Shaping a minibinder against an Enterococcus competence protein

How can a small protein cover greasy side chains while also satisfying the charges around them? This site on a competence protein from Enterococcus mixes tryptophan, tyrosines and leucines with arginine, lysine and glutamates, spread over helices and a loop. All structures and binding outcomes here are computed predictions, and none has been measured in the laboratory.

The target sequence is: MRKKRIFEGKVLSEELSADWDYFFETAAVFNYLNMEEITLVCPVPGKKDTLVLQDRQAYIANEGPLEMIEKFFSTHRLMDYRLMRRTCQSLKGLPSQKVPIVNAHFVLFPITKPEESIWLNPLAVFQLSENNGLCSVQLTNGLTLEIPMIKQSFISLACKAVYSLATYRQDYSLRLLTNGQPLNYVSLPATPFGQTLSRQGMLQQWFLTPGEFANRYKQEEHLHWYRELEDCSALIV

The helical, 77-residue binder starts as: GYGIVEKILKKAFDLEGAAEAIVKILRDHGASAEQVRRVRQAVEQMLRDAEPSEVDTREAARIAIPRLAELERELLS

This is the structural model for those sequences.
């Protein structure tokens, strides 16, 4: 963990700054083919570009944050965000707004409107503090984000993202843990924020039955394809 | 081109489900055995054209082909 503090001392907010200039000068072009863990997706203030922190490096993508995420997930044949939203909205216990996007390896959740939001991996958060009543998020890579959100709201969104990751792993893994809980599927980091998440009641019990999420996503995907095929002439190539 | 069937098989998250959706839609819209045959042949061509690295697309096609053949036989009987 300590050798992963490559951005120690850097602070980003919605205001352009010398620390933003650092990323403009040093970030590589984002490569959608690289299937490594994404920790942060952050819109660049005043530009169409998005900062992406992936694995141990910074990149710039030439798309908005949701557009970048959708392209990344599509490139790897992962879940479609619109179908994920419909799935979560139709199930109890999963978020109906600010819906996270998930795969077997990581989850990202938006802090505001998905199309324009910062997106975070909740397991990449080291600790939270407050600055003028608003949340200051320190990541395990050393980067600090000043965001326009109170601390309790951030904890709530992060908790729902972890629950979504646990749900995904339960339904799409070959391993089903009898009498388990969400945290049996997600290893929380040994950090102050990991301890905060470990105490959240939502992560101590299941609200969905095994397979319910996967089955609903399957239904939403089939419905989507059915609507695209409603003109039967499209099937005759 | 492969049309919408190709799009489904290349993008579907649920590979088994993609095959099921195609068969269900063909049944629901009253496709003839000849129409099903044309779809099966298009998927077979897609499988032949797919790069070896397109592992999931090739697998989706392999799952769909026998199900389309079964529907075709069903409609001829």
């Amino acid at each position: 963990m300590r050798k992963k503090r490559i951005f120690e001392g850097k602070v980003l907010s919605e205001e352009l700054s010398a620390d933003w200039d650092y990323f403009f000068e040093t970030a590589a072009v984002f490569n959608y083919l690289n299937m490594e863990e994404i920790t942060l997706v952050c819109p660049v203030p005043g530009k169409k570009d998005t900062l992406v922190l992936q694995d141990r490096q910074a990149y710039i993508a030439n798309e908005g944050p949701l557009e970048m995420i959708e392209k990344f997930f599509s490139t790897h044949r992962l879940m479609d965000y619109r179908l994920m939203r419909r799935t979560c909205q139709s199930l109890k216990g999963l978020p109906s707004q600010k819906v996270p996007i998930v795969n077997a390896h990581f989850v990202l959740f938006p802090i505001t409107k998905p199309e324009e939001s910062i997106w975070l991996n909740p397991l990449a958060v080291f600790q939270l503090s407050e600055n003028n009543g608003l949340c200051s998020v320190q990541l395990t890579n050393g980067l600090t984000l000043e965001i326009p959100m109170i601390k309790q709201s951030f904890i709530s969104l992060a908790c729902k993202a972890v629950y979504s990751l646990a749900t995904y792993r339960q339904d799409y893994s070959l391993r089903l843990l009898t009498n388990g809980q969400p945290l049996n599927y997600v290893s929380l980091p040994a950090t102050p924020f990991g301890q905060t998440l470990s105490r959240q009641g939502m992560l101590q019990q299941w609200f969905l039955t095994p397979g319910e999420f996967a089955n609903r996503y399957k239904q939403e995907e089939h419905l989507h394809w059915y609507r695209e095929l409603e003109d039967c002439s499209a099937l005759i190539v | 081109g492969y049309g919408i069937v190709e799009k489904i098989l290349k993008k579907a998250f649920d590979l088994e489900g993609a095959a099921e959706a195609i068969v269900k839609i063909l049944r629901d819209h009253g496709a003839s055995a000849e129409q099903v045959r044309r779809v099966r042949q298009a998927v077979e061509q897609m499988l032949r054209d797919a790069e070896p690295s397109e592992v999931d697309t090739r697998e989706a096609a392999r799952i769909a082909i026998p199900r389309l053949a079964e529907l075709e036989r069903e409609l001829l009987s």

Each variant is compared with the reference, the best design so far, and its swaps are carried forward only if it becomes the new reference.

What does I8->F do in the binder's first helix, where isoleucine rests against target W225 and L229? It is predicted to diminish binding greatly. No reliable bound arrangement emerges, perhaps because a rigid ring cannot fit the isoleucine's space.

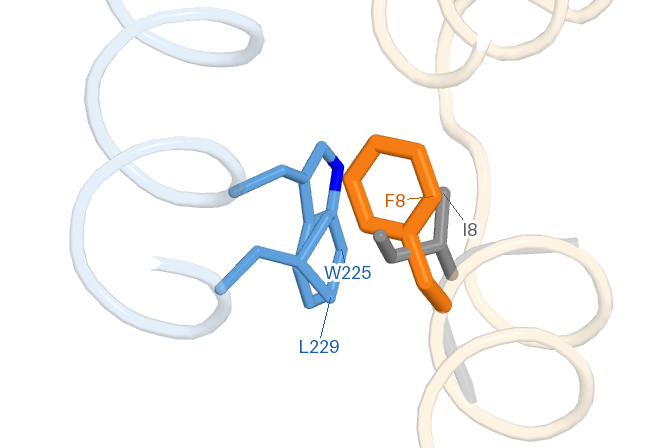
I8->F laid onto the earlier design's pose, with the old side chain gray, the new one orange, and target W225 and L229 blue. Throughout, dashed lines are the polar contacts of just the one model drawn; a bond that most other predictions lack is treated as absent in the text.

How do D14->T and T57->E fare together? Binder loop residue D14 touches target K218 and makes a backbone hydrogen bond to E221, while T57, in the fourth helix, hydrogen-bonds to target R77. Predicted binding is about unchanged. T14 has no lasting contact and E57 only grazes R77, though new packing elsewhere, including binder I4 on target W225, may compensate.

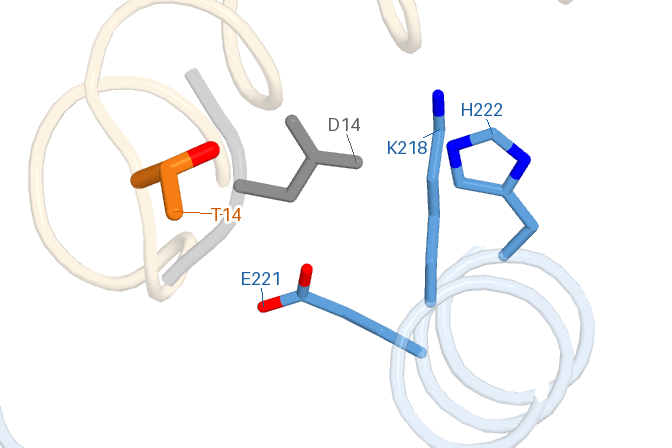
D14->T with target K218, E221 and H222.

Does E20->I matter in the second helix, where glutamate brushes target K218 and H222? The prediction hardly moves. Isoleucine finds no steady partner, so its greasy surface probably goes unused.

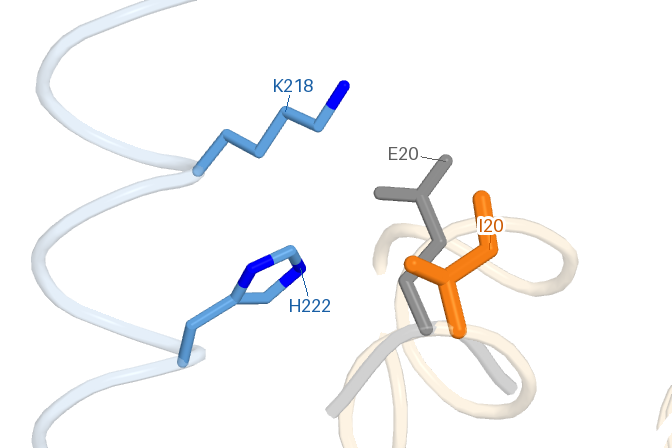
E20->I beside target K218 and H222.

What follows from K11->R, at a first-helix lysine lying against target W225? This swap is predicted to boost binding, and the variant becomes the reference. Arginine packs against target S74 and hydrogen-bonds to it and to the L78 backbone. Its broad guanidinium group may help bridge these partners in this setting.

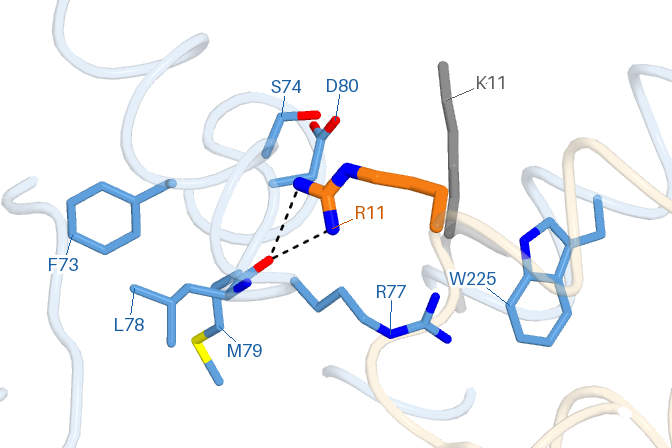
K11->R among target S74, R77, L78 and W225.

And H29->K, where the second-helix histidine just reaches target E230? Modelled binding stays level. Lysine packs against E230 without a salt bridge, apparently adding little.

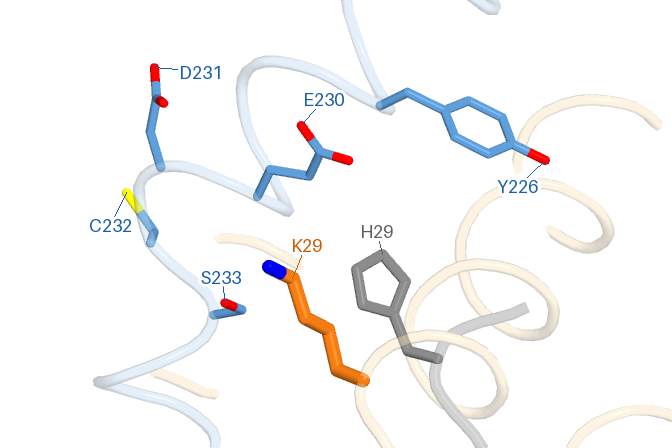
H29->K near target Y226, E230 and S233.

What happens with A21->V, at a second-helix alanine touching target W225? The variant is predicted to bind far more tightly and takes over as the reference. Valine contacts target H222, W225, Y226 and L229, and likely fills a hollow that alanine leaves partly empty. Binder D14 also gains a salt bridge to target K218.

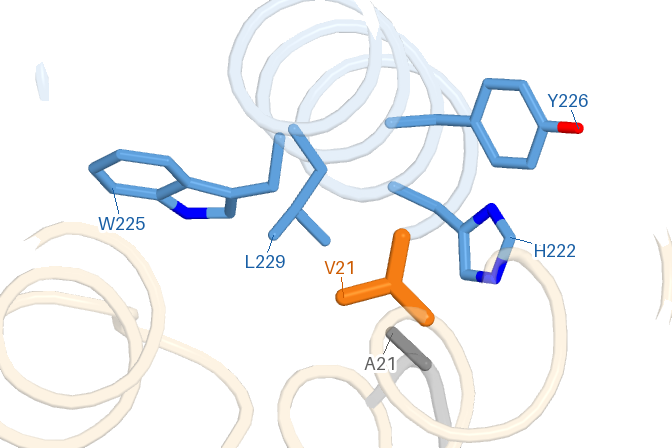
A21->V amid target H222, W225, Y226 and L229.

With valine in place, what does R11->K do? Arginine in this reference lies against target W225. Predicted binding is much the same, so R11 stays. Lysine makes the same contact, suggesting that arginine's earlier advantage depends on the rest of the interface.

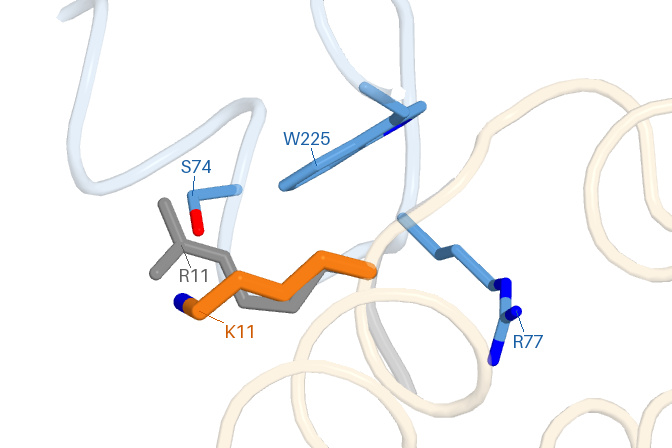
R11->K with target S74, R77 and W225.

How does T57->W fare, given the threonine's hydrogen bond to target R77? The variant is predicted to bind more weakly. Tryptophan only skims R77, and binder D14 loses its salt bridge. Since the earlier variant with E57 gives up the same hydrogen bond at no net cost, the ring's bulk may be part of the problem.

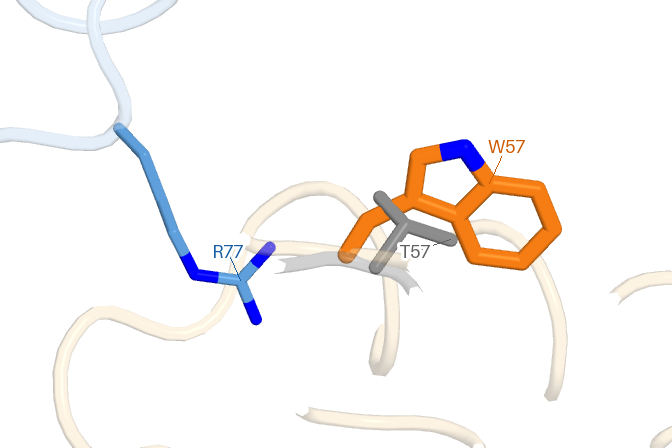
T57->W beside target R77.

What about V21->I, which adds a carbon among target H222, W225, Y226 and L229? This is predicted to diminish binding. Isoleucine keeps the aromatic neighbours but loses L229. The hollow seems to suit valine, with alanine too small and isoleucine too long.

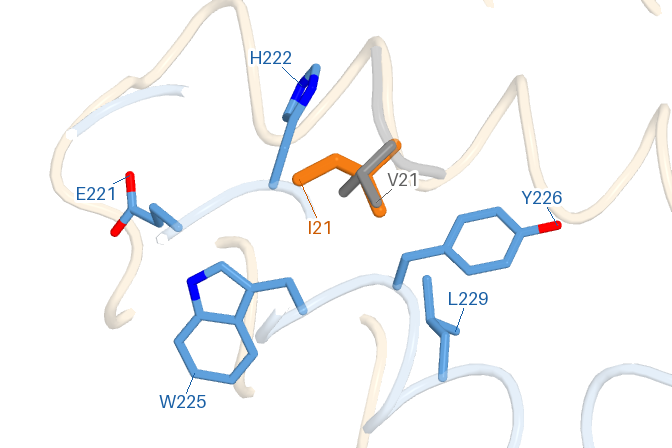
V21->I among target H222, W225, Y226 and L229.

What comes of L15->E, at a second-helix leucine in light contact with target R77? The variant is predicted to bind far more weakly, and it has no dependable placement. So light a contact does not explain this, although leucine may support the binder's own fold.

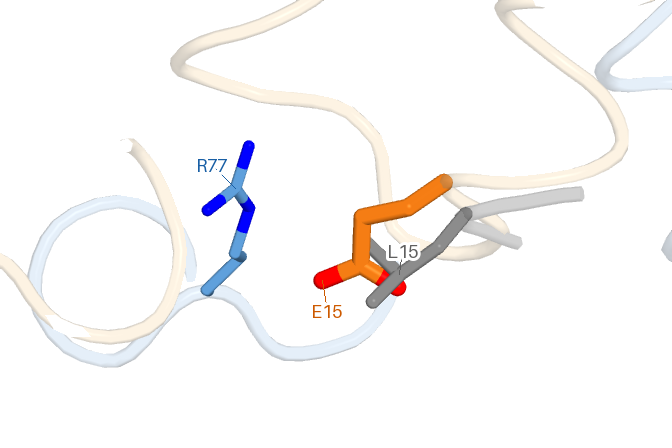
L15->E next to target R77.

How does the binder's loop respond to A12->Q? Alanine touches target W225 and makes a backbone hydrogen bond to R77. The swap is predicted to diminish binding sharply. The complex becomes uncertain, possibly because glutamine is too long for this close approach.

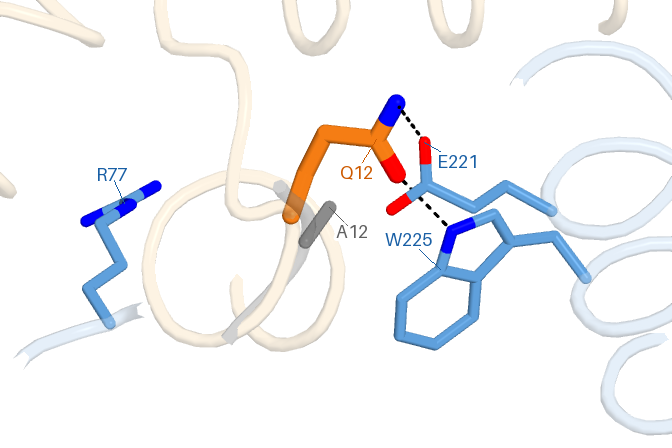
A12->Q with target R77, E221 and W225.

What if A12->S comes with F13->L? Next to that alanine, binder F13 nestles among target L78, M79, Y168, Y172 and Y217. The pair is predicted to diminish binding. Serine adds a hydrogen bond to target E221, but leucine misses Y168 and Y172. Lost aromatic packing is a plausible cause, though neither swap is tested alone.

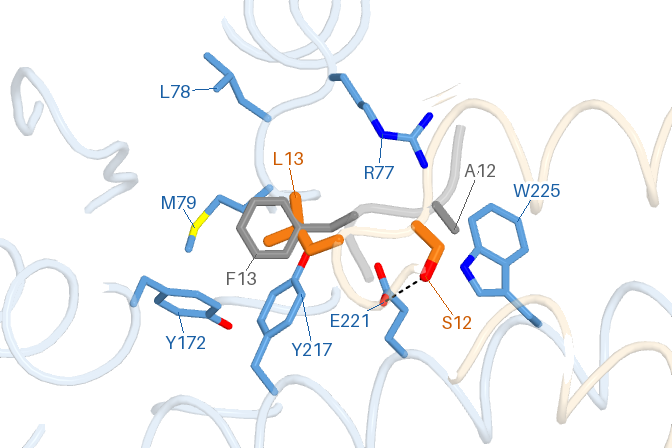
A12->S and F13->L with target L78, M79, Y172, Y217 and E221.

What do I8->L and A60->Q do together? Binder I8 sits on target W225 and L229, and A60, in the fourth helix, grazes target R77. This variant is predicted to bind much more weakly, with no trustworthy arrangement. Alongside I8->F, that hints at a need for isoleucine's shape, but Q60 could also be responsible.

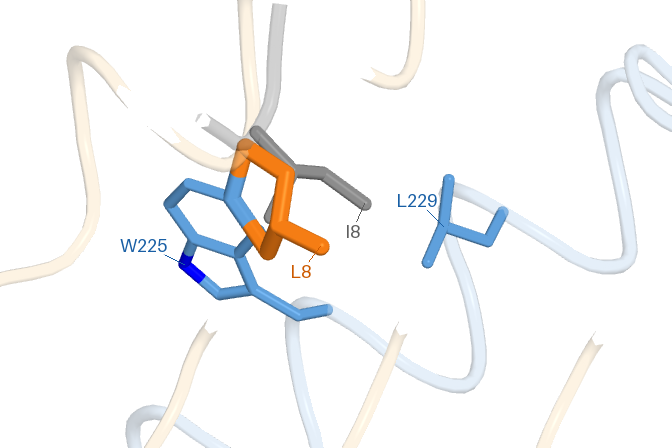
I8->L against target W225 and L229.

How about F13->Y with I22->V? Binder F13 occupies its tyrosine-lined pocket, while I22, in the second helix, brushes target L229. The result is predicted to bind more weakly. Y13 hydrogen-bonds to target Y168 instead of packing against it, V22 still brushes L229, and binder A12 and V21 each lose some packing. The hydroxyl may shift the loop, or the smaller valine may loosen the helix.

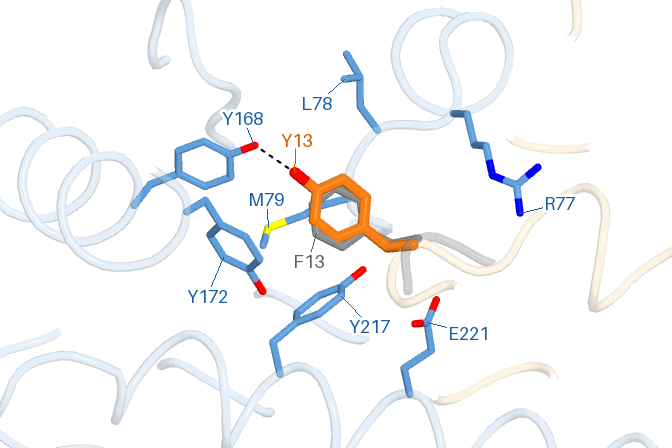
F13->Y among target L78, M79, Y168, Y172 and Y217.

What is the effect of I4->W, where the first helix meets target E228, L229 and C232? Expected binding is about the same. Tryptophan lies on target L229 and L235, while contacts lost at binder A12, D14 and V21 may offset any benefit from its size.

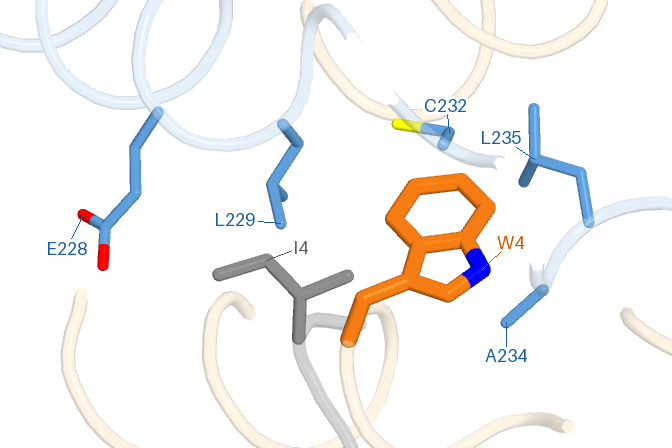
I4->W near target E228, L229, C232 and L235.

Does G1->S matter at the binder's tip, which skims target A234? It makes no clear difference to the prediction. Serine merely grazes target L235, so this end is probably peripheral.

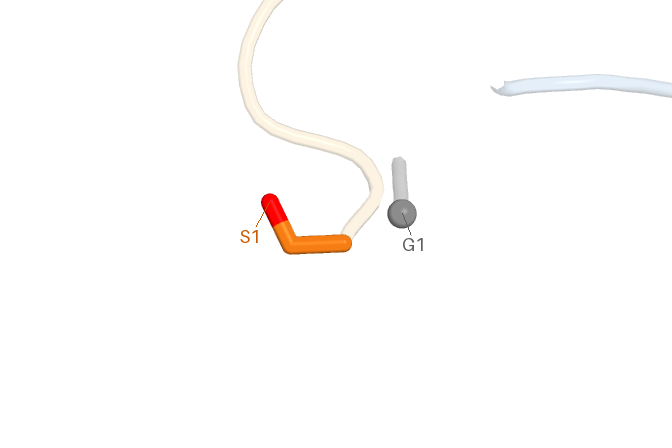
G1->S, with no target residue near enough to draw.

What about I4->L, again beside target E228, L229 and C232? Predicted binding holds steady. Leucine keeps those partners, suggesting that this position accepts various hydrophobic shapes.

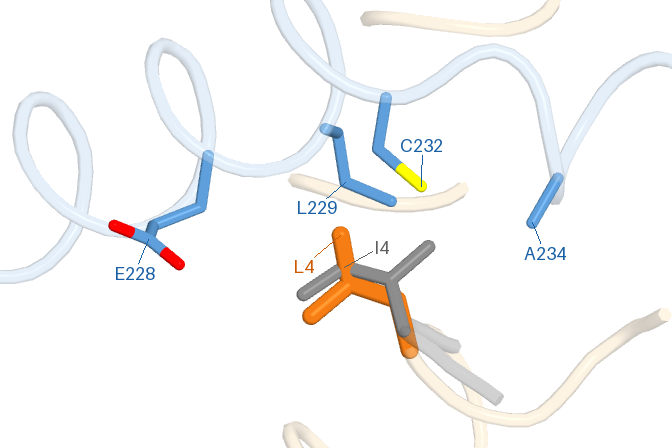
I4->L with target E228, L229 and C232.

How do I25->F and H29->K fare together in the second helix? Binder I25 contacts target Y226, L229 and E230, and H29 also rests on E230. The pair is predicted to boost binding, making this variant the reference. F25 keeps the old partners and reaches target S233, K29 forms a salt bridge with E230, and binder I4 and Q35 pick up target I236 and V237, respectively. Wider coverage and charge pairing may both help. H29->K alone is neutral in an earlier reference, but F25 is never tested alone, so the credit cannot be divided.

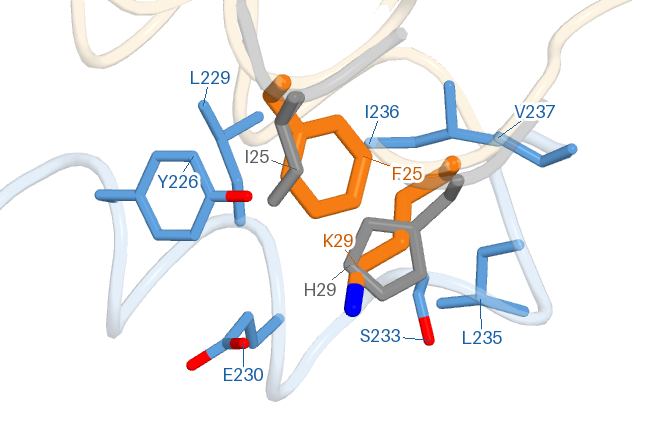
I25->F and H29->K with target Y226, L229, E230 and S233.

This variant is the best overall, carrying K11->R, A21->V, I25->F and H29->K, and it is predicted to bind far more tightly than the start.

Its sequence is: GYGIVEKILKRAFDLEGAAEVIVKFLRDKGASAEQVRRVRQAVEQMLRDAEPSEVDTREAARIAIPRLAELERELLS

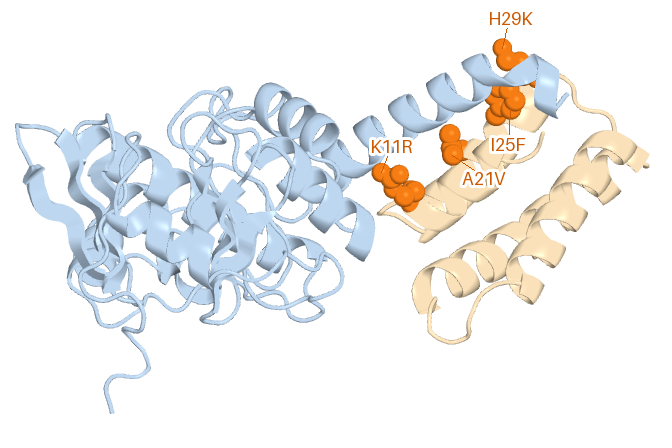
The final complex, with the target pale blue, the binder pale orange, and side chains that differ from the start as orange spheres.

The predictions favor closely fitted hydrophobic side chains along the target helix bearing W225, Y226 and L229: isoleucine at binder position 8, valine at 21, and phenylalanine at 25 together with a lysine at 29 facing target E230. In the binder's loop, they favor a small alanine at 12 and phenylalanine at 13 for the tyrosine-lined pocket, with backbone hydrogen bonds to target R77 and E221. Leucine at 15 and threonine at 57 are worth keeping.

Binder positions 1, 4 and 20 tolerate the swaps tried, and 11 takes lysine or arginine once V21 is present. The predictions argue against phenylalanine at 8, glutamine at 12, glutamate at 15, isoleucine at 21 and tryptophan at 57. Less certainly, because they come only in paired swaps, they also disfavor leucine at 8 and leucine or tyrosine at 13.